Reading Substitutions in a Minibinder Against a PAAR Motif Protein

The target here is a PAAR motif-containing protein from the bacterium Paludibacterium, and the chain shown may be one domain of it. PAAR proteins are best known for capping the spike tip of the type VI secretion system.

Target sequence: MTTAQPYYLATIGSRTRRGGTVVTASSGMELIARVGDKVRYPDGSETEIVSGAGSLLLIAGRPAAIVGSELANGDRIVTTTQTSCAVMPEGKRAVGFLDPAYLGH

The site is a strand, Cys85 to Pro89, with loops around it: Tyr8 and Leu9, Glu30 to Ile32, Ser55 to Ile59, Gln82 to Ser84, and Glu90 to Val95. It therefore offers an open strand edge, several greasy side chains, and a few polar groups near the rim.

The binder is a minibinder of 67 residues. Its first strand ran alongside the target strand, with backbone hydrogen bonds from Thr11 to the target's Met88 and from Ile13 to the target's Ala86. Its first helix lay over the target's loops.

Starting design: QKPPKAPIQYTIILRPKDIRLIKQTLKYLYEQLFGEKVDLKEIDKKFIKKLKKKAKENGIKIRFEPN

Predicted structure:
């Protein structure tokens, strides 16, 4: 039997595969990142988070970001700063889960 | 009138390592499912029970796990 793996919510300070760091827009969402939040690289360039937990958890209308979230430039979130909150898809994928076309509607 | 129950499709796992983060997550889920804002101070056992029922009606299971 295969055991489902949890996907932890990403935060400010989450790191990406290509060395970026999640920075939160001044939306009032202090810890948990969401689709549309920015990632900054050491060279000063930025990209944005484009996929997350789909319909399972929305933060002000946009999906929460998770470990595994894709960025607009093809990078991905690989770490988080917390182990308290995770989502786990059951057997079938959540509506919009890790889907950059899903905007939270 | 109760909506039809949906099959469980997703689980939110909450571990009580960071209670503030758990409450923020529960607040966001409540606002998503009920369409109204809630203060973090209102999150108690009754609130969580109500939220679990509503989440299950929408195919979402809330699971509290030990640290």
């Amino acid at each position: 039997m295969t055991t489902a793996q949890p996907y932890y919510l990403a935060t400010i300070g989450s790191r990406t595969r290509r060395g970026g760091t999640v920075v939160t827009a001044s939306s009032g969402m202090e810890l948990i990142a969401r689709v549309g939040d920015k990632v900054r690289y050491p060279d000063g360039s930025e990209t944005e988070i484009v996929s997350g937990a789909g319909s399972l958890l929305l933060i002000a209308g946009r999906p929460a970001a998770i470990v595994g979230s894709e960025l607009a430039n093809g990078d991905r979130i690989v770490t988080t700063t917390q182990t308290s909150c995770a989502v786990m898809p059951e057997g079938k994928r959540a509506v919009g889960f890790l889907d950059p076309a899903y905007l939270g509607h | 009138q109760k909506p039809p129950k949906a099959p469980i499709q997703y689980t939110i796992i909450l571990r009580p390592k960071d209670i503030r983060l758990i409450k923020q997550t529960l607040k966001y889920l409540y606002e998503q499912l009920f369409g109204e804002k809630v203060d973090l101070k209102e999150i108690d056992k009754k609130f969580i029970k109500k939220l679990k029922k509503k989440a299950k009606e929408n195919g979402i299971k809330i699971r509290f796990e030990p640290n």

Everything below, structures and outcomes alike, was computed and not measured. Each trial altered the current lead, the best design so far, and its substitutions were kept only if the calculation favored them.

The first trial was Leu29Val. Leu29 sat on the binder's first helix, against the target's Leu57. The calculation neither favored nor disfavored the change, so the current lead stayed as it was. Val29 made only slight contact with Leu57. Valine is shorter but still nonpolar, which may be why so little changed.

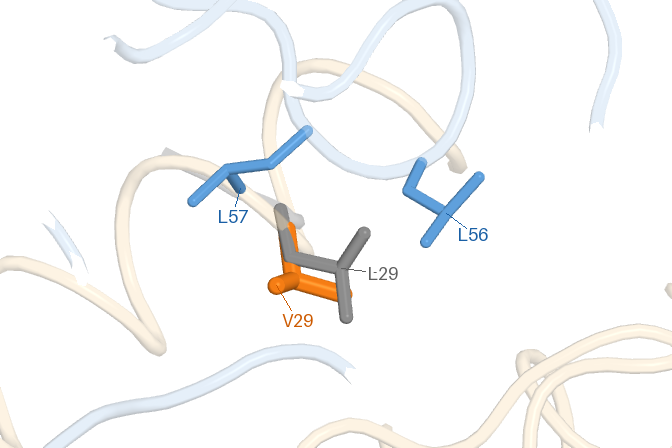
Close-up of Leu29Val, with the old side chain in gray, the new one in orange and the target's Leu56 and Leu57 in blue. Dashes in these pictures mark polar contacts in a single prediction; the description keeps to bonds found in a majority of the models.

The next trial paired Asp18Thr with Thr25Val. Asp18, in the loop before the helix, hydrogen-bonded through its backbone to the target's Ser84. Thr25, on the helix, lightly touched the target's Leu9, Ile32, Leu57 and Cys85. Again the result was about level, and neither substitution was carried forward. Thr18 kept the backbone bond and added another to Ser84, while Val25 settled against Cys85. Elsewhere, Lys17 lost its hydrogen bond to the target's Thr83, so gains and losses may have offset each other.

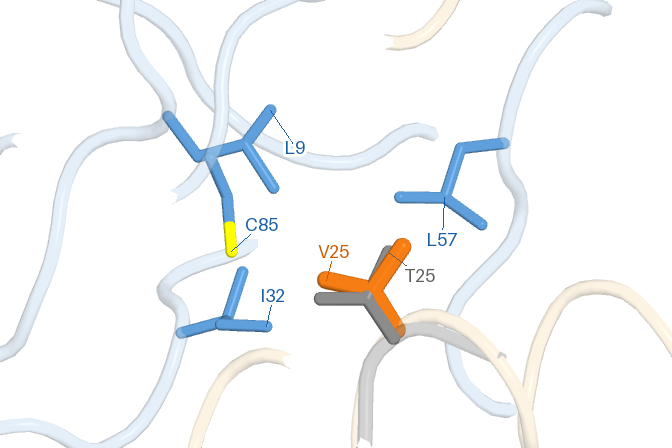
Close-up of Thr25Val beside the target's Leu9, Ile32, Leu57 and Cys85.

Ile22Leu was tried alone. Ile22, on the helix, made only passing contact with the target's Ser84 and Cys85. The calculation saw no real difference, and the lead was unchanged. Leu22 had no lasting contact with the target. The two side chains are alike in size and greasiness, which probably explains the small effect.

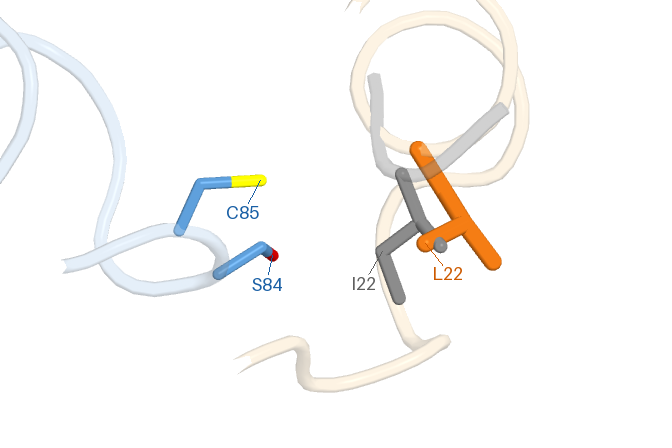
Close-up of Ile22Leu beside the target's Ser84 and Cys85.

Three substitutions came together next: Gln9Arg, Arg15Gln and Gln32Trp. Gln9, in the loop before the strand, shared a backbone-to-backbone hydrogen bond with the target's Glu90. Arg15, in the loop after the strand, hydrogen-bonded to the target's Tyr8 and lay against Ser84, where its backbone also bonded. Gln32, on the helix, used its side chain to bond the backbone of the target's Ser55 and Leu58. This set was disfavored by the calculation and dropped. Arg9 kept its backbone bond and leaned on the target's Arg93, a pairing of like charges. Gln15 lost the bond to Tyr8, and Trp32 lost both of Gln32's bonds. Any of these could have contributed; the trial cannot separate them.

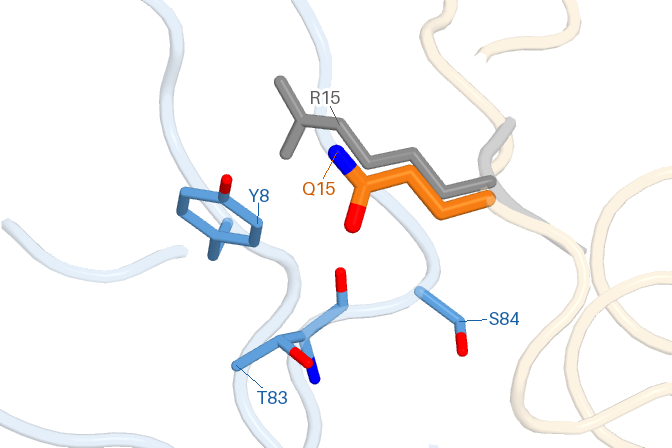
Close-up of Arg15Gln beside the target's Tyr8, Thr83 and Ser84.

Asp18Arg then tested the loop position on its own. Asp18 still held the target's Ser84 through its backbone. The change was neither favored nor disfavored, and the lead stood. Arg18 kept that backbone bond and rested against Ser84. Since the bond does not come from the side chain, it is reasonable that even a reversal of charge was tolerated.

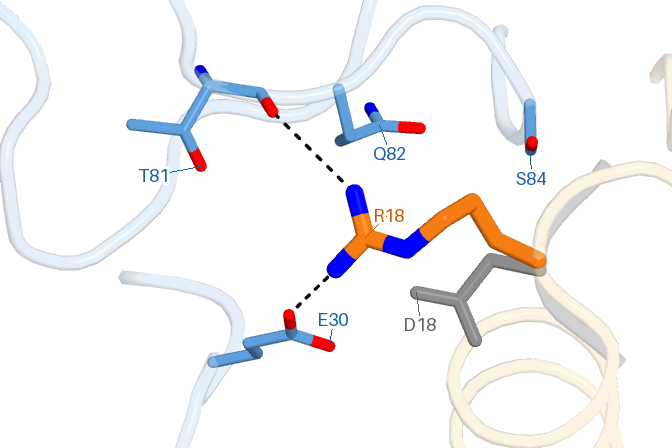
Close-up of Asp18Arg beside the target's Glu30, Thr81, Gln82 and Ser84.

The following trial joined Ile13Val and Leu21Gly. Ile13, on the strand, paired with the backbone of the target's Ala86 and covered Met88 with its side chain. Leu21, on the helix, filled a space among the target's Leu31, Ile32, Gln82 and Cys85. The pair was strongly disfavored by the calculation and was not kept. No reliable placement emerged, so there are no new contacts to read. Glycine has no side chain to replace leucine's greasy bulk, a likely problem, though the valine may also have mattered.

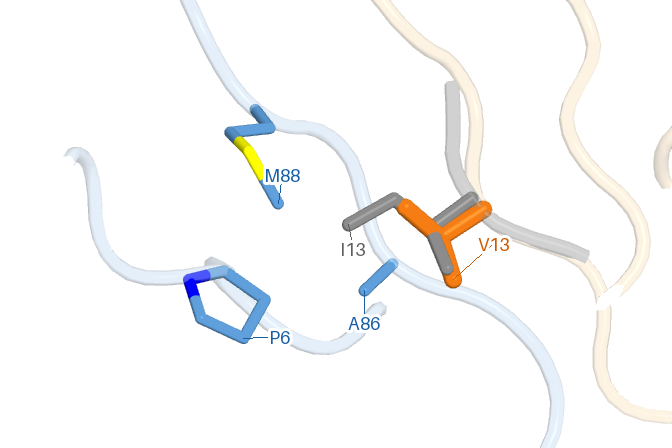
Close-up of Ile13Val beside the target's Pro6, Ala86 and Met88.

Position 21 came up again with Leu21Gln, alongside Ile8Lys. Ile8, in the loop before the strand, only grazed the target's Glu90, while Leu21 had the greasy contacts just described. The calculation disfavored the combination, and the lead was retained. Lys8 still only grazed Glu90. Gln21 kept Leu31 and Gln82 but lost Ile32 and Cys85, which suggests that a polar side chain suits this pocket poorly. The part played by Lys8 is unknown.

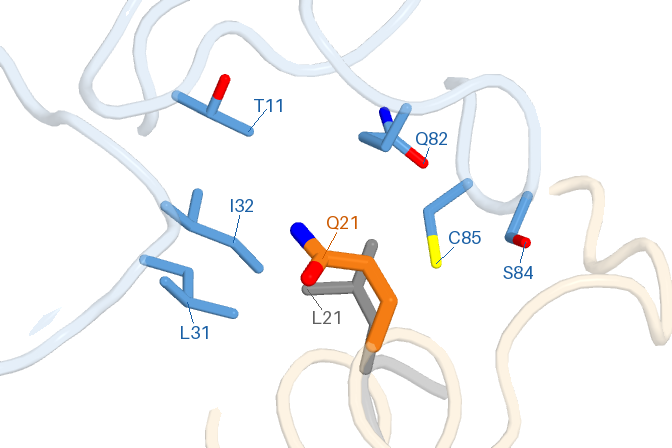
Close-up of Leu21Gln, drawn with the target's Leu31, Ile32, Gln82, Ser84 and Cys85.

Another triple set followed: Leu14Phe, Leu29Ala and Gln32Tyr. Leu14, on the strand, lay against the target's Cys85; Leu29 touched Leu57; Gln32 bonded the backbone of Ser55 and Leu58. The calculation disfavored the set by a wide margin, and it went no further. With no dependable placement, the contacts cannot explain the result or show which substitution was at fault.

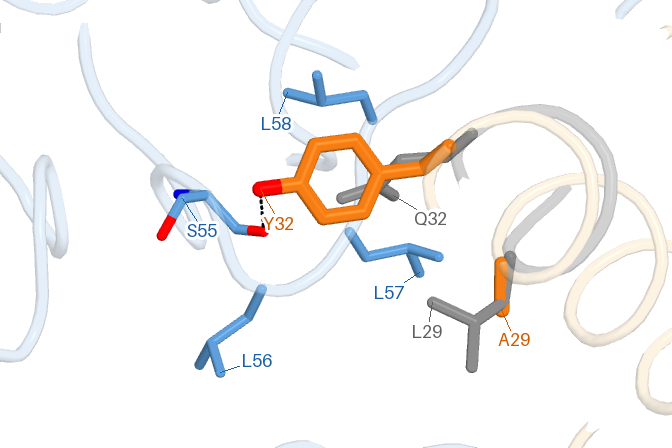
Close-up of Gln32Tyr and Leu29Ala beside the target's Ser55, Leu56, Leu57 and Leu58.

Arg15Met and Leu29Lys were then tried together. Arg15 offered its hydrogen bond to the target's Tyr8, and Leu29 its contact with Leu57. This too was disfavored by the calculation, leaving the lead in place. Met15 kept the contacts with Ser84 but not the bond to Tyr8, which an uncharged, greasy side chain could not be expected to replace. Lys29 still touched Leu57 and gained a bond to the backbone of Leu56, so its share in the result is unclear.

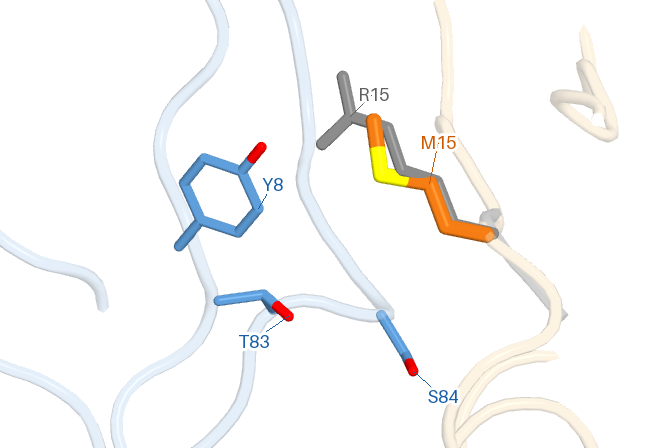
Close-up of Arg15Met beside the target's Tyr8, Thr83 and Ser84.

Tyr10Ser was a single substitution on the strand. Tyr10 lay against the target's Leu56 and Ala94. It was favored by the calculation, and the design carrying Ser10 became the current lead. Ser10 kept Leu56 and gave up Ala94. The likely inference is that a bulky aromatic ring was not needed here and that a smaller residue fits at least as well.

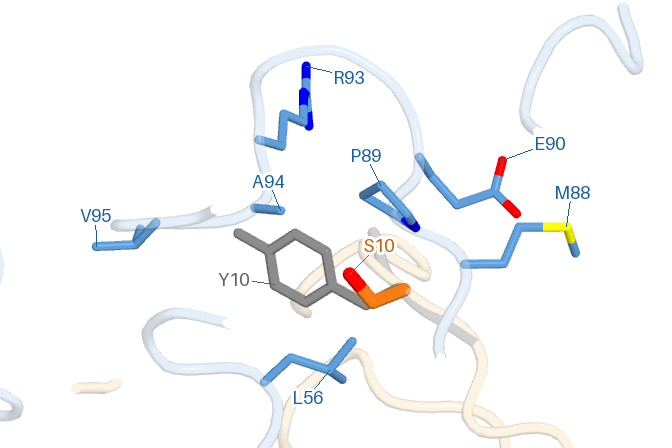
Close-up of Tyr10Ser beside the target's Leu56, Met88, Pro89, Glu90, Arg93, Ala94 and Val95.

On this new lead, Asp18Leu was combined with Leu29Phe. Asp18 held the target's Ser84 by its backbone, and Leu29 sat on Leu57. The calculation strongly disfavored the pair, so Ser10 went forward without it. Neither new residue could be placed with confidence, and the cause stays open.

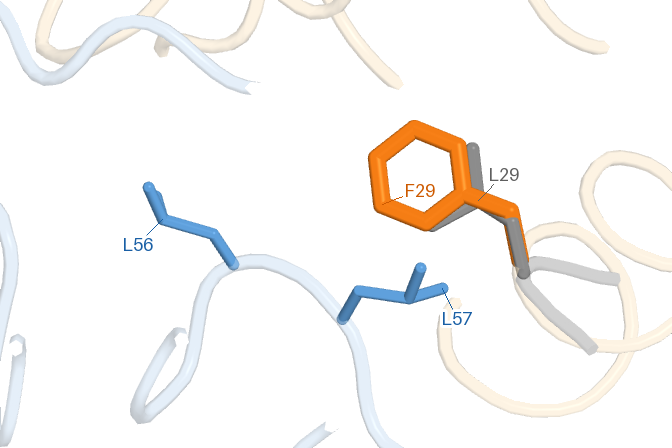
Close-up of Leu29Phe beside the target's Leu56 and Leu57.

Leu29Phe returned with a different partner, Asp18Gln. The old contacts were the same: Asp18 to the target's Ser84, Leu29 to Leu57. Once more the calculation disfavored the change heavily, and the lead held. Yet Gln18 kept the backbone bond, added another to Ser84 and touched Gln82, while Phe29 still met Leu57. Lys17 lost its bond to Thr83, but that also happened in trials that came out level. The contacts do not explain so large a drop. Phe29 is common to both failed pairs, which makes it suspect without proving the point.

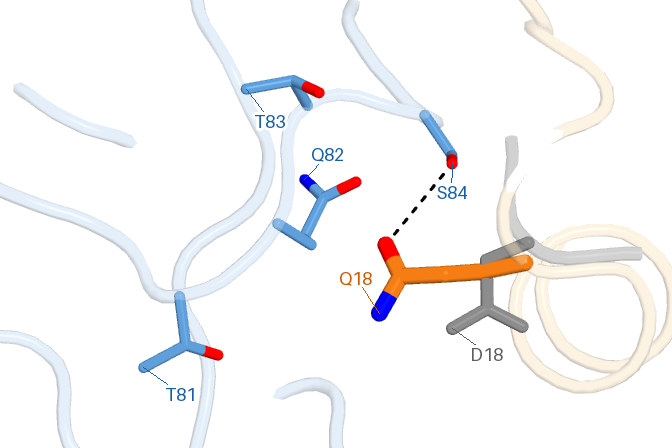
Close-up of Asp18Gln beside the target's Thr81, Gln82, Thr83 and Ser84.

Next came Lys2Asn, Ile22Val and Thr25Val. Lys2, in the opening loop, had no lasting contact with the target. Ile22 brushed Ser84 and Cys85, and Thr25 lightly touched Leu9, Ile32, Leu57 and Cys85. The set was favored by the calculation, and all three substitutions joined Ser10 in the lead. Val25 now lay firmly against Leu57 and Cys85, Val22 barely met Cys85, and Asn2 touched nothing. A nonpolar side chain at 25 suits these greasy neighbors, but the credit cannot be assigned to one substitution.

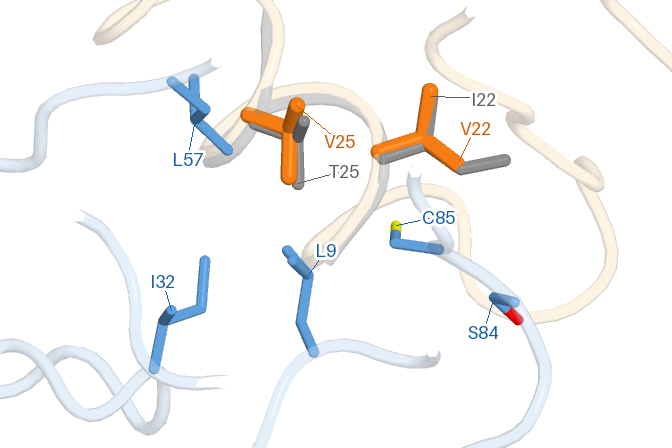
Close-up of Thr25Val and Ile22Val beside the target's Leu9, Ile32, Leu57, Ser84 and Cys85.

Arg15Glu was paired with Ile60Val. By now Arg15 bonded both the target's Tyr8 and the backbone of Thr83, besides its contacts with Ser84. Ile60, on the binder's second strand, covered the target's Leu56. The pair was disfavored by a large margin, and the lead was unchanged. Glu15 lost the bonds to Tyr8 and Thr83, and Val60 lost Leu56. Reversing the charge at 15 is a plausible cause, with the shorter valine a possible second.

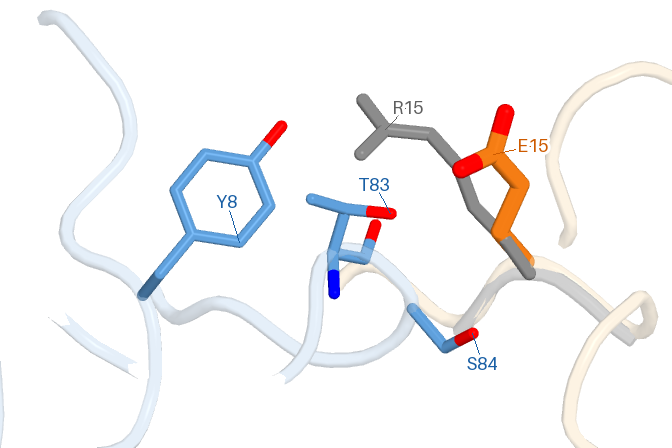
Close-up of Arg15Glu beside the target's Tyr8, Thr83 and Ser84.

Position 10 was revisited with Ser10Gly, together with Arg20Leu. Ser10 rested on the target's Leu56; Arg20, on the helix, had no steady contact. The calculation favored the pair, and both went into the lead. Gly10 only skimmed Leu56, Met88, Pro89 and Glu90, and Leu20 met nothing. Gln9 next door gained a bond to Ser55 and its backbone pairing with Glu90. Less bulk at 10 may have helped this, though Leu20 came along too.

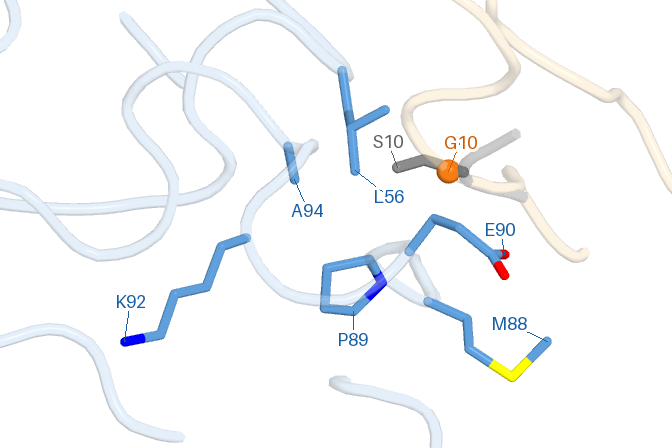
Close-up of Ser10Gly beside the target's Leu56, Met88, Pro89, Glu90, Lys92 and Ala94.

Gly10Trp, Ile13Val and Arg63Trp formed the next set. Gly10 made only faint contacts, Ile13 paired with the target's Ala86 and covered Met88, and Arg63, on the second strand, barely met Met88. This was strongly disfavored by the calculation and set aside. Trp10 touched many target residues, including Leu56, Pro89 and Phe97, but Gln9 lost its side-chain bonds to Ser55 and the backbone of Val95, and Val13 lost Met88. Crowding by the large ring is one possible reason; more contact did not mean a better prediction.

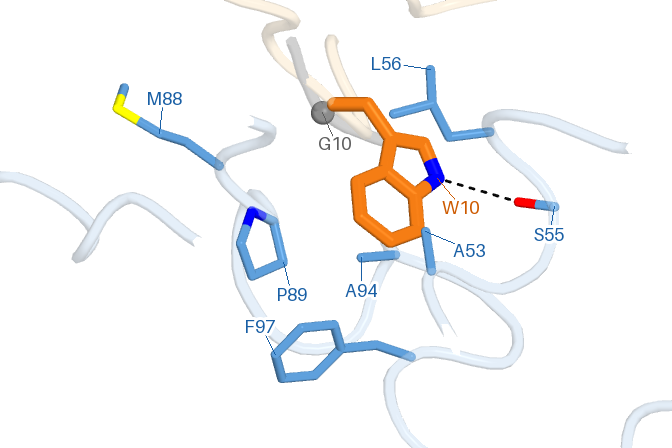
Close-up of Gly10Trp beside the target's Ala53, Ser55, Leu56, Met88, Pro89, Ala94 and Phe97.

Gln9Leu, Ile12Asp and Leu21Gln were also tried as a set. Gln9 bonded the target's Ser55, Glu90 and the backbone of Val95; Ile12, on the strand, lightly touched Leu56, Leu57, Ala86 and Val87; Leu21 covered Ile32, Gln82 and Cys85. The calculation disfavored the set severely, and the lead remained. No trustworthy placement resulted. A charged aspartate among mostly greasy neighbors is a likely burden, but the three effects cannot be untangled.

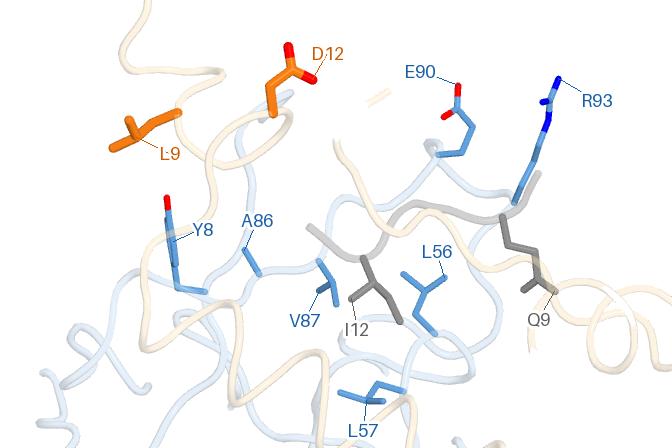
Close-up of Gln9Leu and Ile12Asp, laid onto the earlier design's pose, with the target's Tyr8, Leu56, Leu57, Ala86, Val87, Glu90 and Arg93.

Gln9Tyr examined position 9 alone. Gln9 had the same bonds to Ser55, Glu90 and Val95, and also lay against Arg93. The calculation showed no preference, so Gln9 stayed. Tyr9 kept the backbone pairing with Glu90 and the contact with Arg93 but lost the bonds to Ser55 and Val95. The retained contacts may have been enough to hold the prediction level.

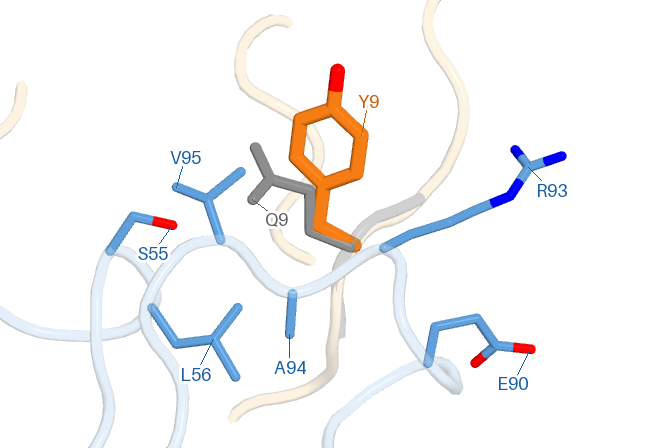
Close-up of Gln9Tyr beside the target's Ser55, Leu56, Glu90, Arg93, Ala94 and Val95.

The best design overall was therefore the one carrying Lys2Asn, Tyr10Gly, Arg20Leu, Ile22Val and Thr25Val relative to the start. The calculation favored it strongly over the starting design, with a confidently predicted interface.

Final design: QNPPKAPIQGTIILRPKDILLVKQVLKYLYEQLFGEKVDLKEIDKKFIKKLKKKAKENGIKIRFEPN

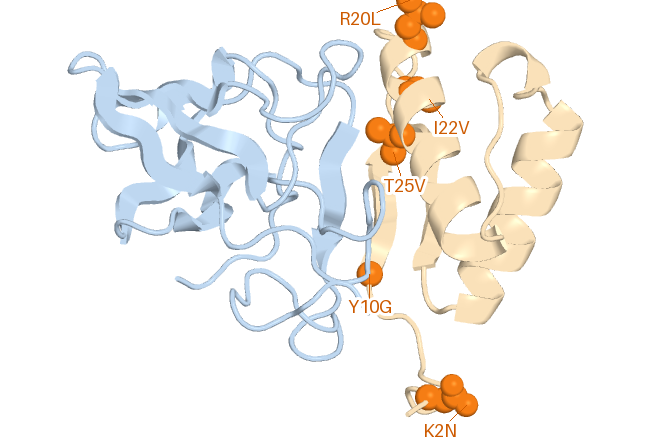
The whole final complex, with the target in pale blue, the binder in pale orange and the side chains that differ from the start as orange spheres.

What do the predictions favor against this target? First, a binder strand that pairs with the target's Ala86 and Met88 through Thr11 and Ile13, with a small residue at 10. Serine there was favored alone, glycine was favored beside Arg20Leu, and tryptophan appeared in a strongly disfavored set. Second, an arginine at 15, reaching Tyr8 and the backbone of Thr83: glutamine, methionine and glutamate all lost the bond to Tyr8, and all belonged to disfavored sets. Third, a greasy helix face. Leucine at 21 suits Ile32 and Cys85, whereas glycine and glutamine there came only in disfavored sets. Valine at 25 fits Leu57 and Cys85, though its benefit was never isolated. At 29, leucine or valine served about equally; phenylalanine, lysine and alanine are best avoided, with the caution that each was tested in company. Glutamine at 32 is worth keeping for its bonds to the backbone of Ser55 and Leu58. Positions 9 and 18 look more forgiving, since tyrosine at 9 and arginine at 18 each left the prediction level, and both kept their backbone bonds to the target. Above all, the predictions favor matching greasy with greasy, keeping the arginine, and not adding bulk merely to gain contacts.